# A Two-Helix Minibinder on the Phasin Domain of an Alteromonadaceae Protein

## The target and the starting design

The target is a phasin domain-containing protein from Alteromonadaceae; the sequence used here may be only one domain of it. Phasins are best known for coating the storage-polymer granules of bacteria.

Target sequence: MLDQVNEQLKESMKPVTELATLNMSILQALAEKQNALFSTLLSGGVSFAETVSKQKDVTSLAEAQKAYLEGLQATVTESAKETYTLVSGAQTKAGEMIKGLSEDMTAKMSAAAKAK

The binder is a 73-residue minibinder built from two helices and a connecting loop.

Starting design: MSEEISEETKKEVIKRAFELQEEVMERIMEEFIERAKESGGDGPDPFAVAAVKLPFQTARKVFRFFKALLEKS

In silico complex, binder last:
């Protein structure tokens, strides 16, 4: 009796374990994306500062600043699109897992009720 | 010779670039969040909308790092 209940609890916990694994995977992917972005932006800032220190007139200085700002905007915006897609896809998958769990629980409860 | 750009001027340009970029990124972030709220047939995913802020927050940290570094030099 207790062994059967323990086995049913273990099977019911599998979807929870899978959901926790998905969550950890998404958090890791987000952290990796932000670390890569941080490194890219640091390198870009250093390169910008080096470019500015080599400029000899105001026009070249303004051109360097414009190029830096435009490149930076594109980089951060692309990262935001990727982040939205990553999290949105993860939320969709999590929702499918939760729906499957709810349907499986309903089926098990219906089967149990009929057995009486 | 008199038209050479001083090191103080170059430093100021770099500081102003990071200040301007912080302001611009705030506005771009707000637009991106508004577009994300308008997406999807089921409406926006609040976790995905909140997560869009992460790249802009990372950029802000970099800008503040460089501004602080330049103030010490």
């Amino acid at each position: 009796m207790l062994d059967q209940v323990n086995e049913q609890l273990k099977e019911s916990m599998k979807p929870v374990t899978e959901l926790a694994t998905l969550n950890m995977s998404i958090l890791q992917a987000l952290a990796e994306k932000q670390n890569a972005l941080f490194s890219t932006l640091l390198s870009g800032g250093v390169s910008f500062a080096e470019t500015v220190s080599k400029q000899k007139d105001v026009t070249s200085l303004a051109e360097a600043q414009k190029a830096y700002l435009e490149g930076l905007q594109a980089t951060v915006t692309e990262s935001a699109k990727e982040t939205y897609t990553l999290v949105s896809g993860a939320q969709t998958k999590a929702g499918e897992m939760i729906k499957g769990l709810s349907e499986d629980m309903t089926a098990k409860m219906s089967a149990a009720a009929k057995a009486k | 010779m008199s038209e050479e750009i001083s090191e103080e001027t170059k430093k100021e340009v770099i500081k102003r670039a990071f200040e301007l970029q912080e302001e611009v990124m705030e506005r771009i972030m707000e637009e991106f969040i508004e577009r994300a709220k308008e997406s999807g047939g089921d409406g926006p995913d609040p976790f995905a909308v909140a997560a869009v802020k992460l790249p802009f927050q990372t950029a802000r940290k970099v800008f503040r790092f460089f501004k602080a570094l330049l103030e010490k030099s």

The target offers two long helices joined by a short loop at Q55, K56 and D57. Binder helix 1 starts near that loop, where I5, K10 and I14 sit, and runs along the second target helix, with F18 on Y68, M25 on L72, Q73 and V76, and F32 on T77, A80 and K81. Binder helix 2 lies across both target helices. Its early residues face Y84, V87, S88 and Q91, its middle (P55, F56, T58) meets Q34, L37, F38, S79 and A80, and its far end (V62, F65, F66) covers L41, L42, G45 and V46. Most of this surface is greasy, with a few polar side chains at the edges.

Both the structures and the binding effects below come from computation, not from measurement, and whether any of these designs binds is unknown. Each variant is built on the parent sequence, the best design so far. A variant becomes the new parent only if its predicted binding improves; otherwise the parent stays as it is. Substitutions come in pairs, so an outcome belongs to the pair unless other variants help to separate the two.

## Helix 1 beside the target loop and Y68

The variant K10→E/A17→M changes two helix 1 positions. In the parent, K10 packs against target V52 and S53, and its side chain hydrogen-bonds to the backbone of S53 and Q55. A17 is a small contact on F48 and Q65. Owing to K10→E/A17→M, the complex is predicted to stay about as strong as before, so neither substitution is carried forward. E10 keeps a hydrogen bond to S53, and M17 reaches further, to V52 and L61. Meanwhile I5 loses its contacts with K56, D57 and L61. The longer, greasy methionine may gain roughly what is lost at I5.

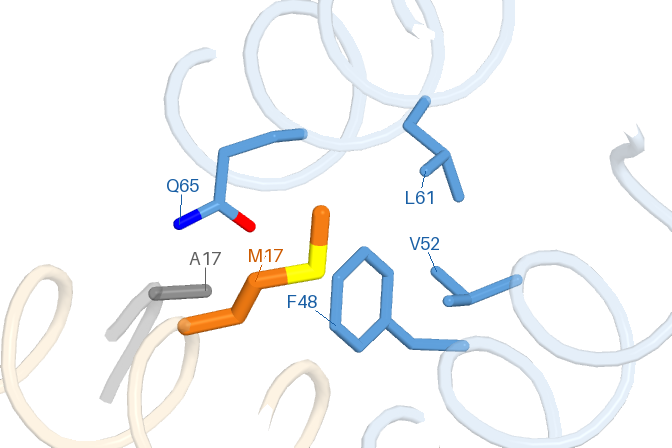
A17→M on the binder, with the old side chain in gray, the new one in orange and target residues F48, V52, L61 and Q65 in blue. The close-ups each come from a single predicted structure, whose polar contacts are dashed; the text follows the consensus of the predictions, so the two can differ.

Q21→W/L54→M touches both helices. Q21 packs on target L69 and L72 and hydrogen-bonds to the backbone of L69, while L54 packs on Q34. The Q21→W/L54→M mutation is predicted to compromise affinity for the target. W21 spreads over Y68, L69, L72 and Q73, and M54 adds L30, but the hydrogen bond to L69 is gone. Losing that polar link may cost more than the added surface returns.

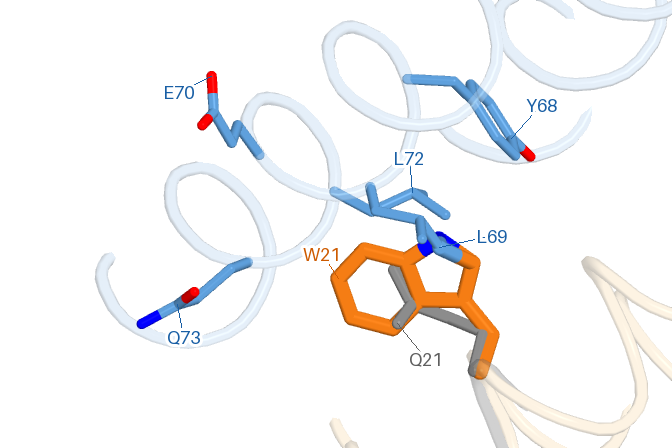
Q21→W on the binder beside target residues Y68, L69, L72 and Q73.

## The middle of both helices

L54→M/A59→Y stays on helix 2. L54 again packs on Q34, and A59 sits lightly against target L41 and V76. Swapping in L54→M/A59→Y is expected to leave the binder a weaker binder of the target. M54 gains L30 and a backbone hydrogen bond to Q34, and Y59 packs on L72 and V76. On helix 1, however, K10 loses S53, I14 loses A49 and A17 loses F48. A bulky tyrosine in an alanine's place may disturb the fit elsewhere.

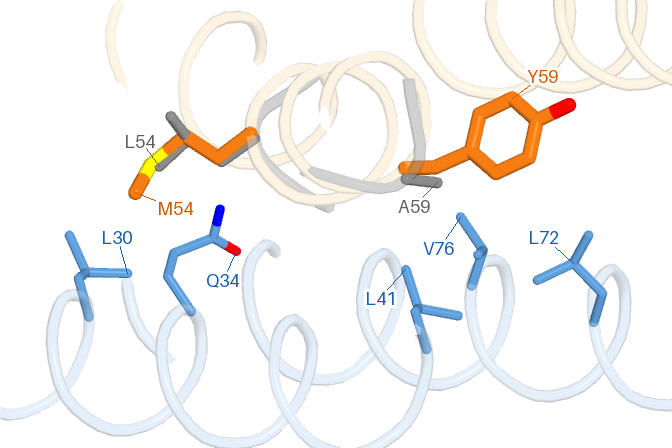
L54→M and A59→Y on the binder beside target residues L30, Q34, L41, L72 and V76.

M25→Q/F56→M alters one residue on each helix. M25 packs on target L72, Q73 and V76, and F56 on V76 and A80. Affinity of the binder for the target following M25→Q/F56→M, with the parent sequence as reference, is predicted to fall by a large margin. Q25 and M56 each keep only V76, and Q21 loses its hydrogen bond to the L69 backbone. A polar glutamine and a methionine without a ring probably suit this greasy stretch less well, though D45 does pick up a hydrogen bond to Q91.

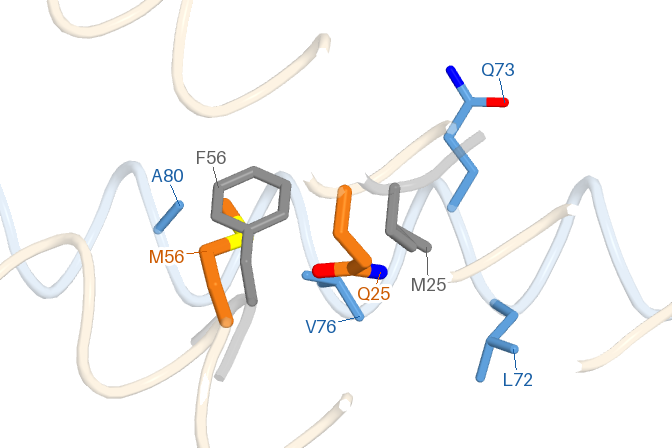
M25→Q and F56→M on the binder beside target residues L72, Q73, V76 and A80.

## Position 55 and the loop end

P55→R/F63→I changes two more helix 2 residues. P55 is a compact contact on target S79 and A80, and F63 lies on L72. Owing to P55→R/F63→I, the complex is predicted to weaken severely. The model does not settle on a placement for this variant, so its new contacts cannot be read. A long, charged arginine is a likely burden where a small proline sat, but the share due to F63→I is unknown.

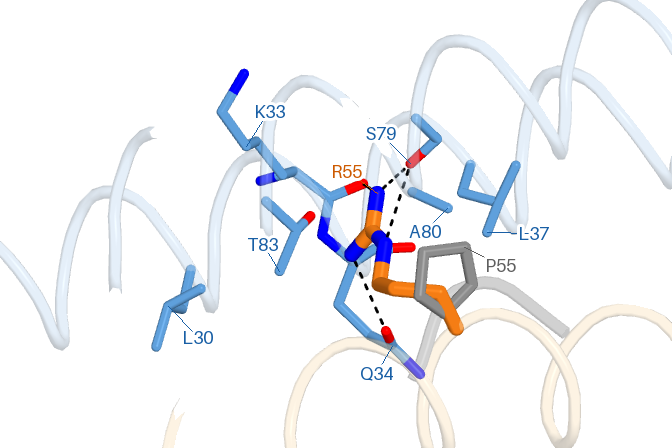
P55→R on the binder beside target residues Q34, L37, S79, A80 and T83.

F18→Y/D45→E pairs a helix 1 residue with one in the binder's loop. F18 packs on target Y68, and D45 on Q91. The F18→Y/D45→E mutation is predicted to spare affinity for the target, and the parent is kept. Y18 still packs on Y68. E45 makes only slight contact with Q91, while the backbone of A48 gains a hydrogen bond to that residue. Both changes are conservative, one keeping the aromatic ring and the other the negative charge, which may be why little shifts.

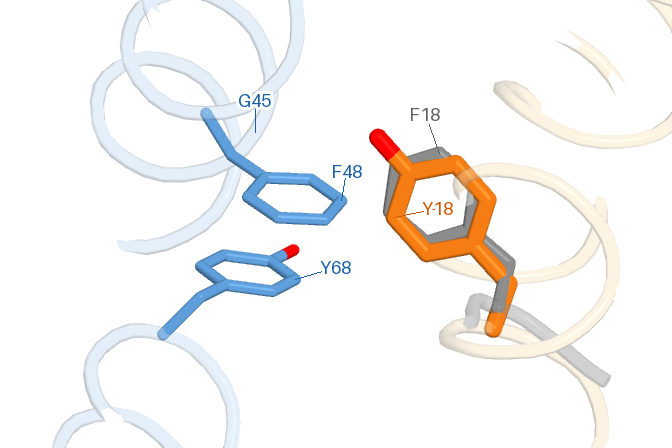
F18→Y on the binder beside target residues G45, F48 and Y68.

S39→N/P55→Y returns to position 55. S39, at the end of helix 1, is only lightly in touch with target Y84, and P55 packs on S79 and A80. Swapping in S39→N/P55→Y is predicted to leave the binder a much weaker binder of the target. Again no reliable placement emerges. Tyrosine is far larger than proline, so crowding near S79 and A80 is a reasonable suspicion.

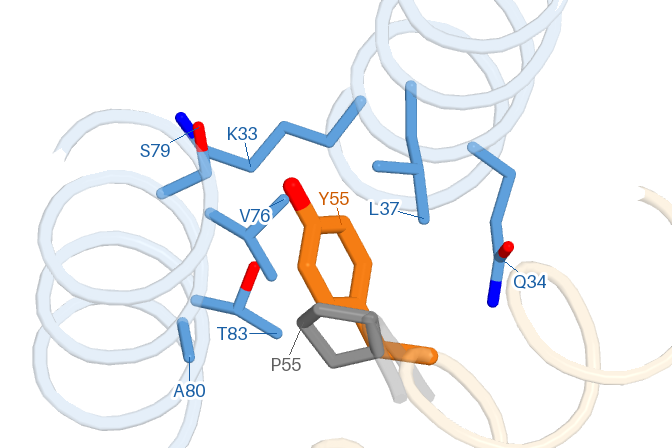
P55→Y on the binder beside target residues L37, V76, S79, A80 and T83.

## The far end of helix 2 and its polar anchor

E3→R/F66→K acts at opposite ends of the binder. E3 grazes target K56, and F66 packs on L42, G45 and V46. Affinity of the binder for the target following E3→R/F66→K, with the parent sequence as reference, is predicted to drop heavily. The variant's contacts cannot be read with confidence. Putting a charged lysine against greasy L42 and V46 is the likelier fault, and a positive arginine near K56 may add to it.

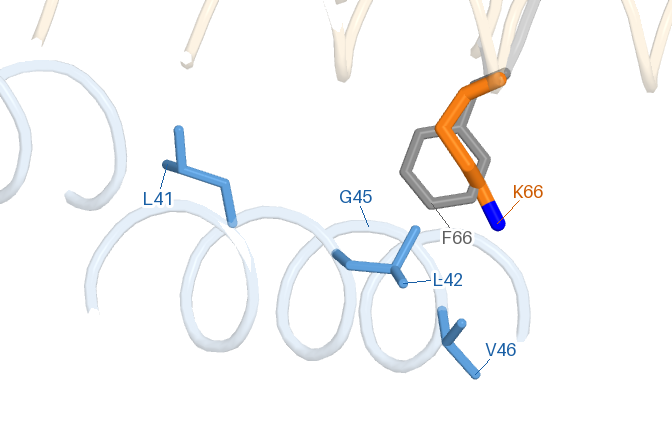
F66→K on the binder beside target residues L41, L42, G45 and V46.

F32→Y/F56→L changes two aromatic residues. F32 packs on target T77, A80 and K81, and F56 on V76 and A80. Owing to F32→Y/F56→L, the complex is predicted to weaken greatly. The computed placement is too uncertain to show what replaces the old contacts. Leucine lacks the ring of phenylalanine and may fill the space by V76 and A80 poorly, but the tyrosine cannot be cleared of blame.

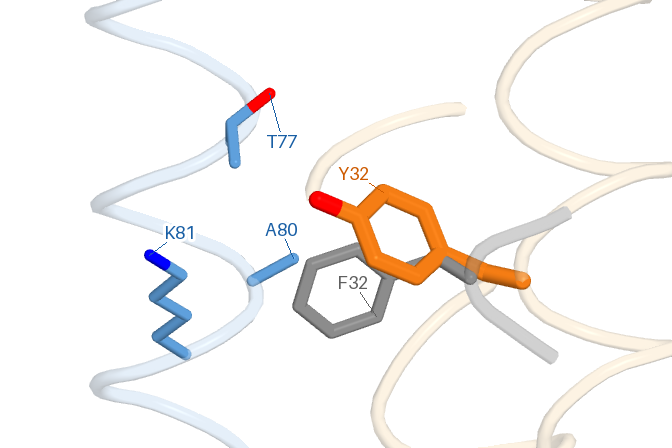
F32→Y on the binder beside target residues T77, A80 and K81.

V13→I/T58→A pairs a peripheral residue with a polar one. V13 lightly touches target L61 and Q65. T58 hydrogen-bonds to Q34 and packs on L37 and F38. The V13→I/T58→A mutation is predicted to compromise affinity for the target. I13 keeps a light touch on L61, while A58 only skims Q34, L37, F38 and L41. Alanine's side chain cannot form the hydrogen bond to Q34, a probable reason for the loss, even though the backbone of L54 gains one to the same residue.

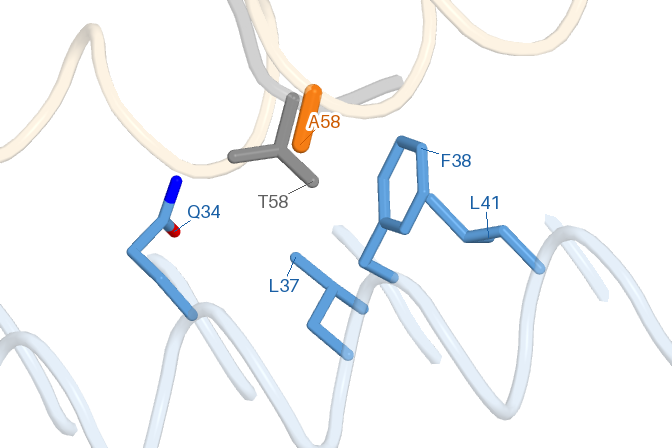
T58→A on the binder beside target residues Q34, L37, F38 and L41.

## Positions 14 and 55 across the interface

I14→V/P55→R combines two contact residues. I14 packs on target F48, A49 and V52, and P55 on S79 and A80. Swapping in I14→V/P55→R is predicted to leave the binder a far weaker binder of the target. No dependable contacts can be read. Valine is a mild change from isoleucine, so the large, charged arginine is the more likely source of trouble.

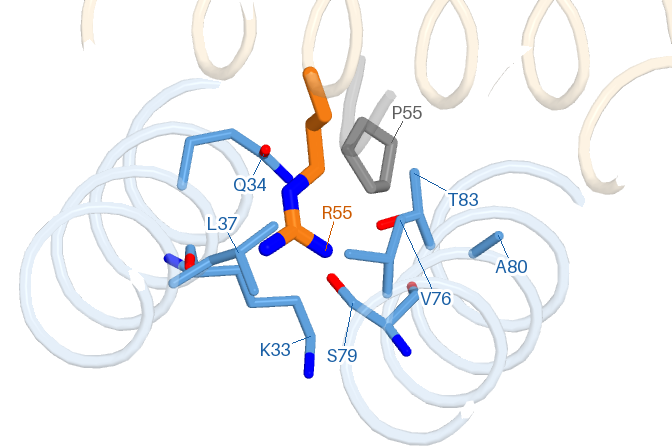
P55→R, with the variant laid onto the earlier design's pose, beside target residues L37, V76, S79, A80 and T83.

E3→K/P55→W brings together the light contact of E3 with target K56 and the packing of P55 on S79 and A80. Affinity of the binder for the target following E3→K/P55→W, with the parent sequence as reference, is predicted to decrease strongly. The placement is once more unreliable. Tryptophan's bulk may be too much for this site, and a lysine near K56 sets like charges close together.

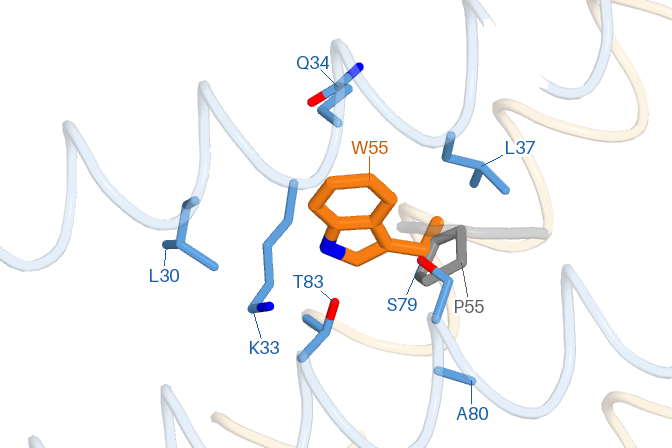
P55→W on the binder beside target residues Q34, L37, S79, A80 and T83.

I14→Y/P55→H changes the same two contact positions in another way, starting from I14 on target F48, A49 and V52 and P55 on S79 and A80. Owing to I14→Y/P55→H, the complex is predicted to weaken drastically. The new contacts remain unresolved. Both replacements are larger and more polar than the residues they displace, and either could be at fault.

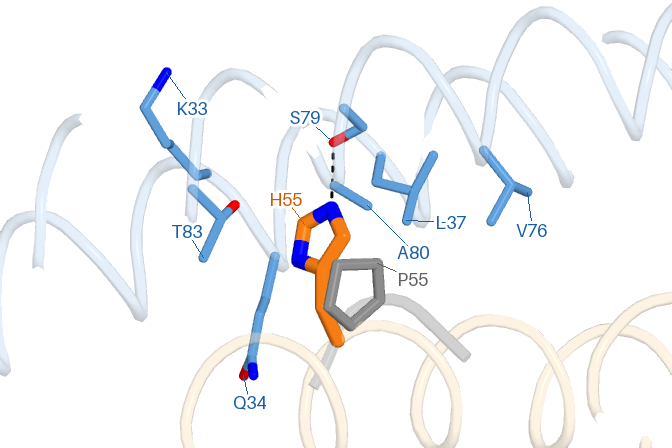
P55→H on the binder beside target residues L37, V76, S79, A80 and T83.

## Position 14, the start of helix 2 and Y84

I14→L/A48→G joins helix 1 to the start of helix 2. I14 packs on target F48, A49 and V52, and A48 on Y84, V87 and S88. The I14→L/A48→G mutation is predicted to boost affinity for the target, and both substitutions enter the parent sequence. L14 holds the same three residues, while G48 keeps only a faint contact with Y84. D45 gains a hydrogen bond to Q91, and A51 now packs on T83. Those additions may help, but the contacts do not fully explain the gain or show which substitution matters more.

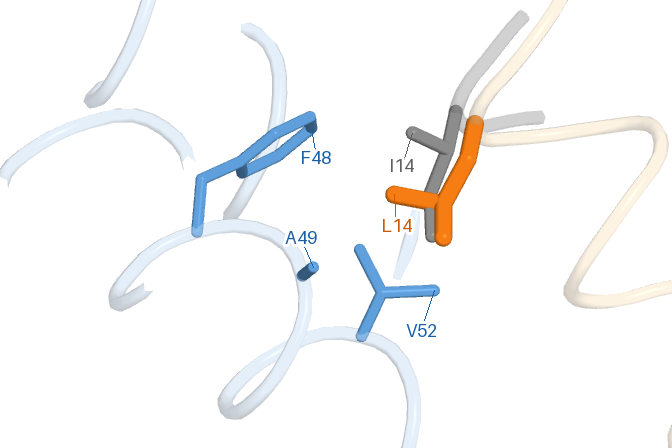
I14→L on the binder beside target residues F48, A49 and V52.

A36→W/V62→A enlarges one residue and trims another. In the new parent, A36 has no steady target contact, while V62 packs on F38, L41 and L42. Swapping in A36→W/V62→A is predicted to leave the binder a weaker binder of the target. W36 packs on Y84 and hydrogen-bonds to it, but A62 loses L42 and A51 loses T83. The smaller alanine probably gives up greasy contact that the tryptophan does not repay.

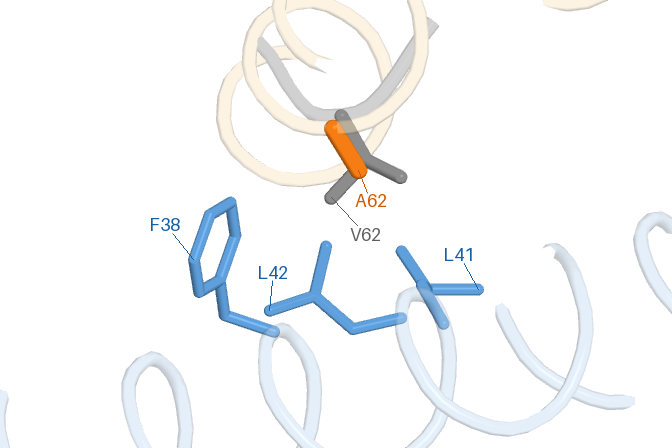
V62→A on the binder beside target residues F38, L41 and L42.

## The centre of helix 2

V52→S/F63→L reduces two greasy side chains. V52 packs on target Y84, and F63 on L72. Affinity of the binder for the target following V52→S/F63→L, with the parent sequence as reference, is predicted to increase, and both substitutions are carried forward. S52 packs on A80 as well as Y84, while L63 only brushes Y68 and L72. D45 trades its hydrogen bond to Q91 for one to S88 and a backbone one to Y84. F32 loses T77, and A51 loses T83. The polar links at D45 may outweigh the lost packing, though the pair leaves this open.

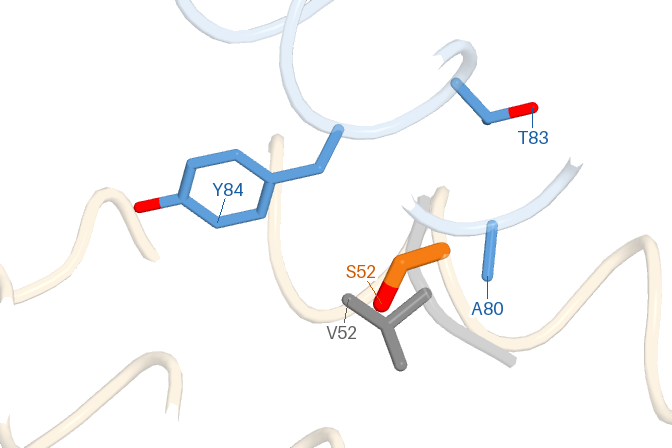
V52→S on the binder beside target residues A80, T83 and Y84.

P55→M/T58→I works on neighbouring contacts. P55 now packs on target L37, S79 and A80, and T58 packs on L37 and F38 and hydrogen-bonds to Q34. Owing to P55→M/T58→I, the complex is predicted to weaken. M55 reaches K33, Q34, L37, A80 and T83, and I58 packs on Q34, L37 and F38, so contacts are not scarce. What goes missing is the hydrogen bond to Q34, which isoleucine's side chain cannot make, and this may account for part of the loss.

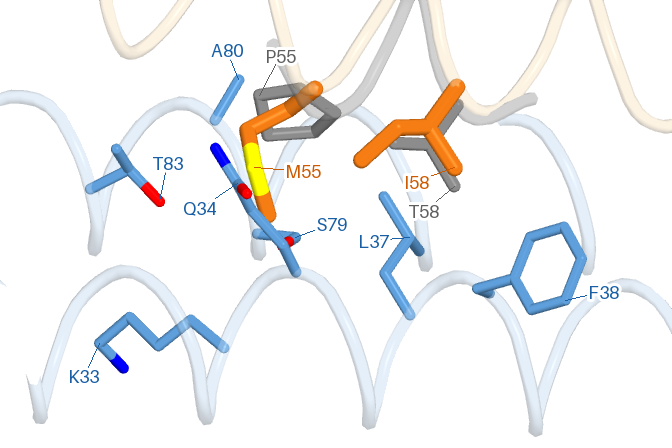
P55→M and T58→I on the binder beside target residues K33, Q34, L37, F38, A80 and T83.

## The end of helix 1 and the end of helix 2

A36→L/F66→L places leucine at two distant sites. A36 lightly touches target Y84, and F66 packs on L42, G45 and V46. The A36→L/F66→L mutation is predicted to boost affinity for the target, and both substitutions join the parent. L36 packs firmly on Y84, P44 joins it there, and F32 regains T77. L66 keeps L42 and G45 but gives up V46, M25 loses Q73, and D45 loses its hydrogen bond to S88. Greater greasy contact with the Y84 ring is a plausible gain.

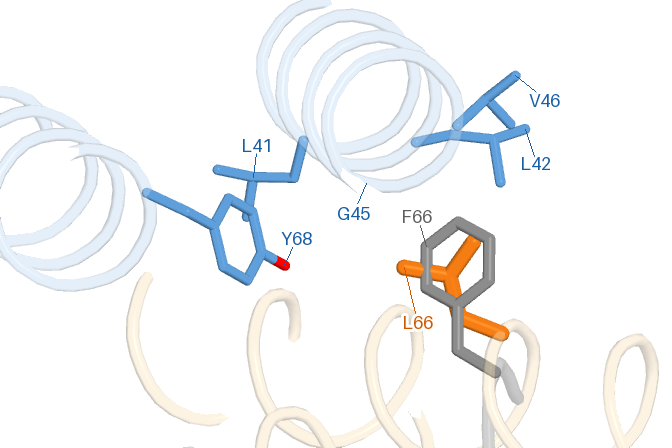
F66→L on the binder beside target residues L41, L42, G45 and V46.

## The resulting design

The best design overall is this parent, which carries I14→L, A36→L, A48→G, V52→S, F63→L and F66→L. Its predicted binding is much stronger than that of the starting design, and its modelled interface is confident.

Final design: MSEEISEETKKEVLKRAFELQEEVMERIMEEFIERLKESGGDGPDPFGVAASKLPFQTARKVLRFLKALLEKS

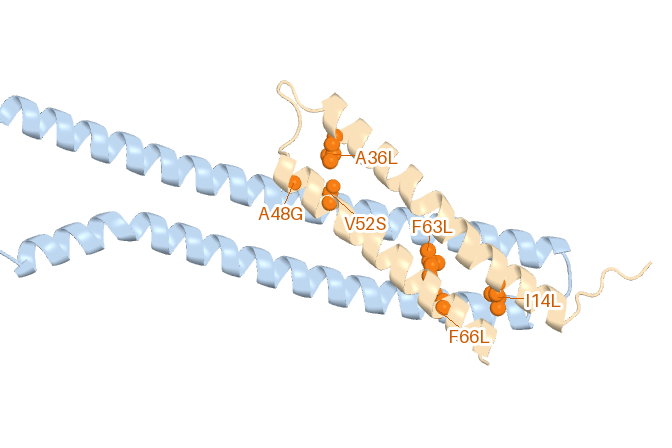
The whole final complex, with the target in pale blue, the binder in pale orange and the side chains that differ from the start as orange spheres.

## What this target wants from a binder

The predictions favor a greasy two-helix surface held by a few polar links. On helix 1, position 14 should carry a medium greasy side chain, and leucine against F48, A49 and V52 appears in a pair predicted to improve binding. Leucine at 36 also appears in one, packing on Y84; tryptophan there came with a predicted loss, but V62→A may be the cause. Positions 10, 17 and 18 look tolerant of the changes tried.

On helix 2, proline at 55 is the clearest choice to keep. Arginine, tyrosine, tryptophan and histidine all came with large predicted losses, and methionine with a smaller one, though always beside a second substitution. Threonine at 58 is worth keeping for its hydrogen bond to Q34, since alanine and isoleucine both accompany a predicted loss of affinity. Phenylalanine at 56 looks preferable to methionine or leucine, and leucine at 54 to methionine, with the same caution about partners.

Toward the end of helix 2, valine at 62 covers F38, L41 and L42, and position 66 should stay greasy: leucine sits in a pair with a predicted gain, lysine in one with a large predicted loss. In the loop, D45 offers useful polar contacts near Y84, S88 and Q91, though glutamate seems tolerable there.

The main things to avoid are bulk or charge at 55, charge against L42 and V46, and the loss of the link to Q34. Added contacts alone are a poor guide, as several variants gain them and are still predicted to bind less well. Testing the paired substitutions one at a time would show which of these lessons hold.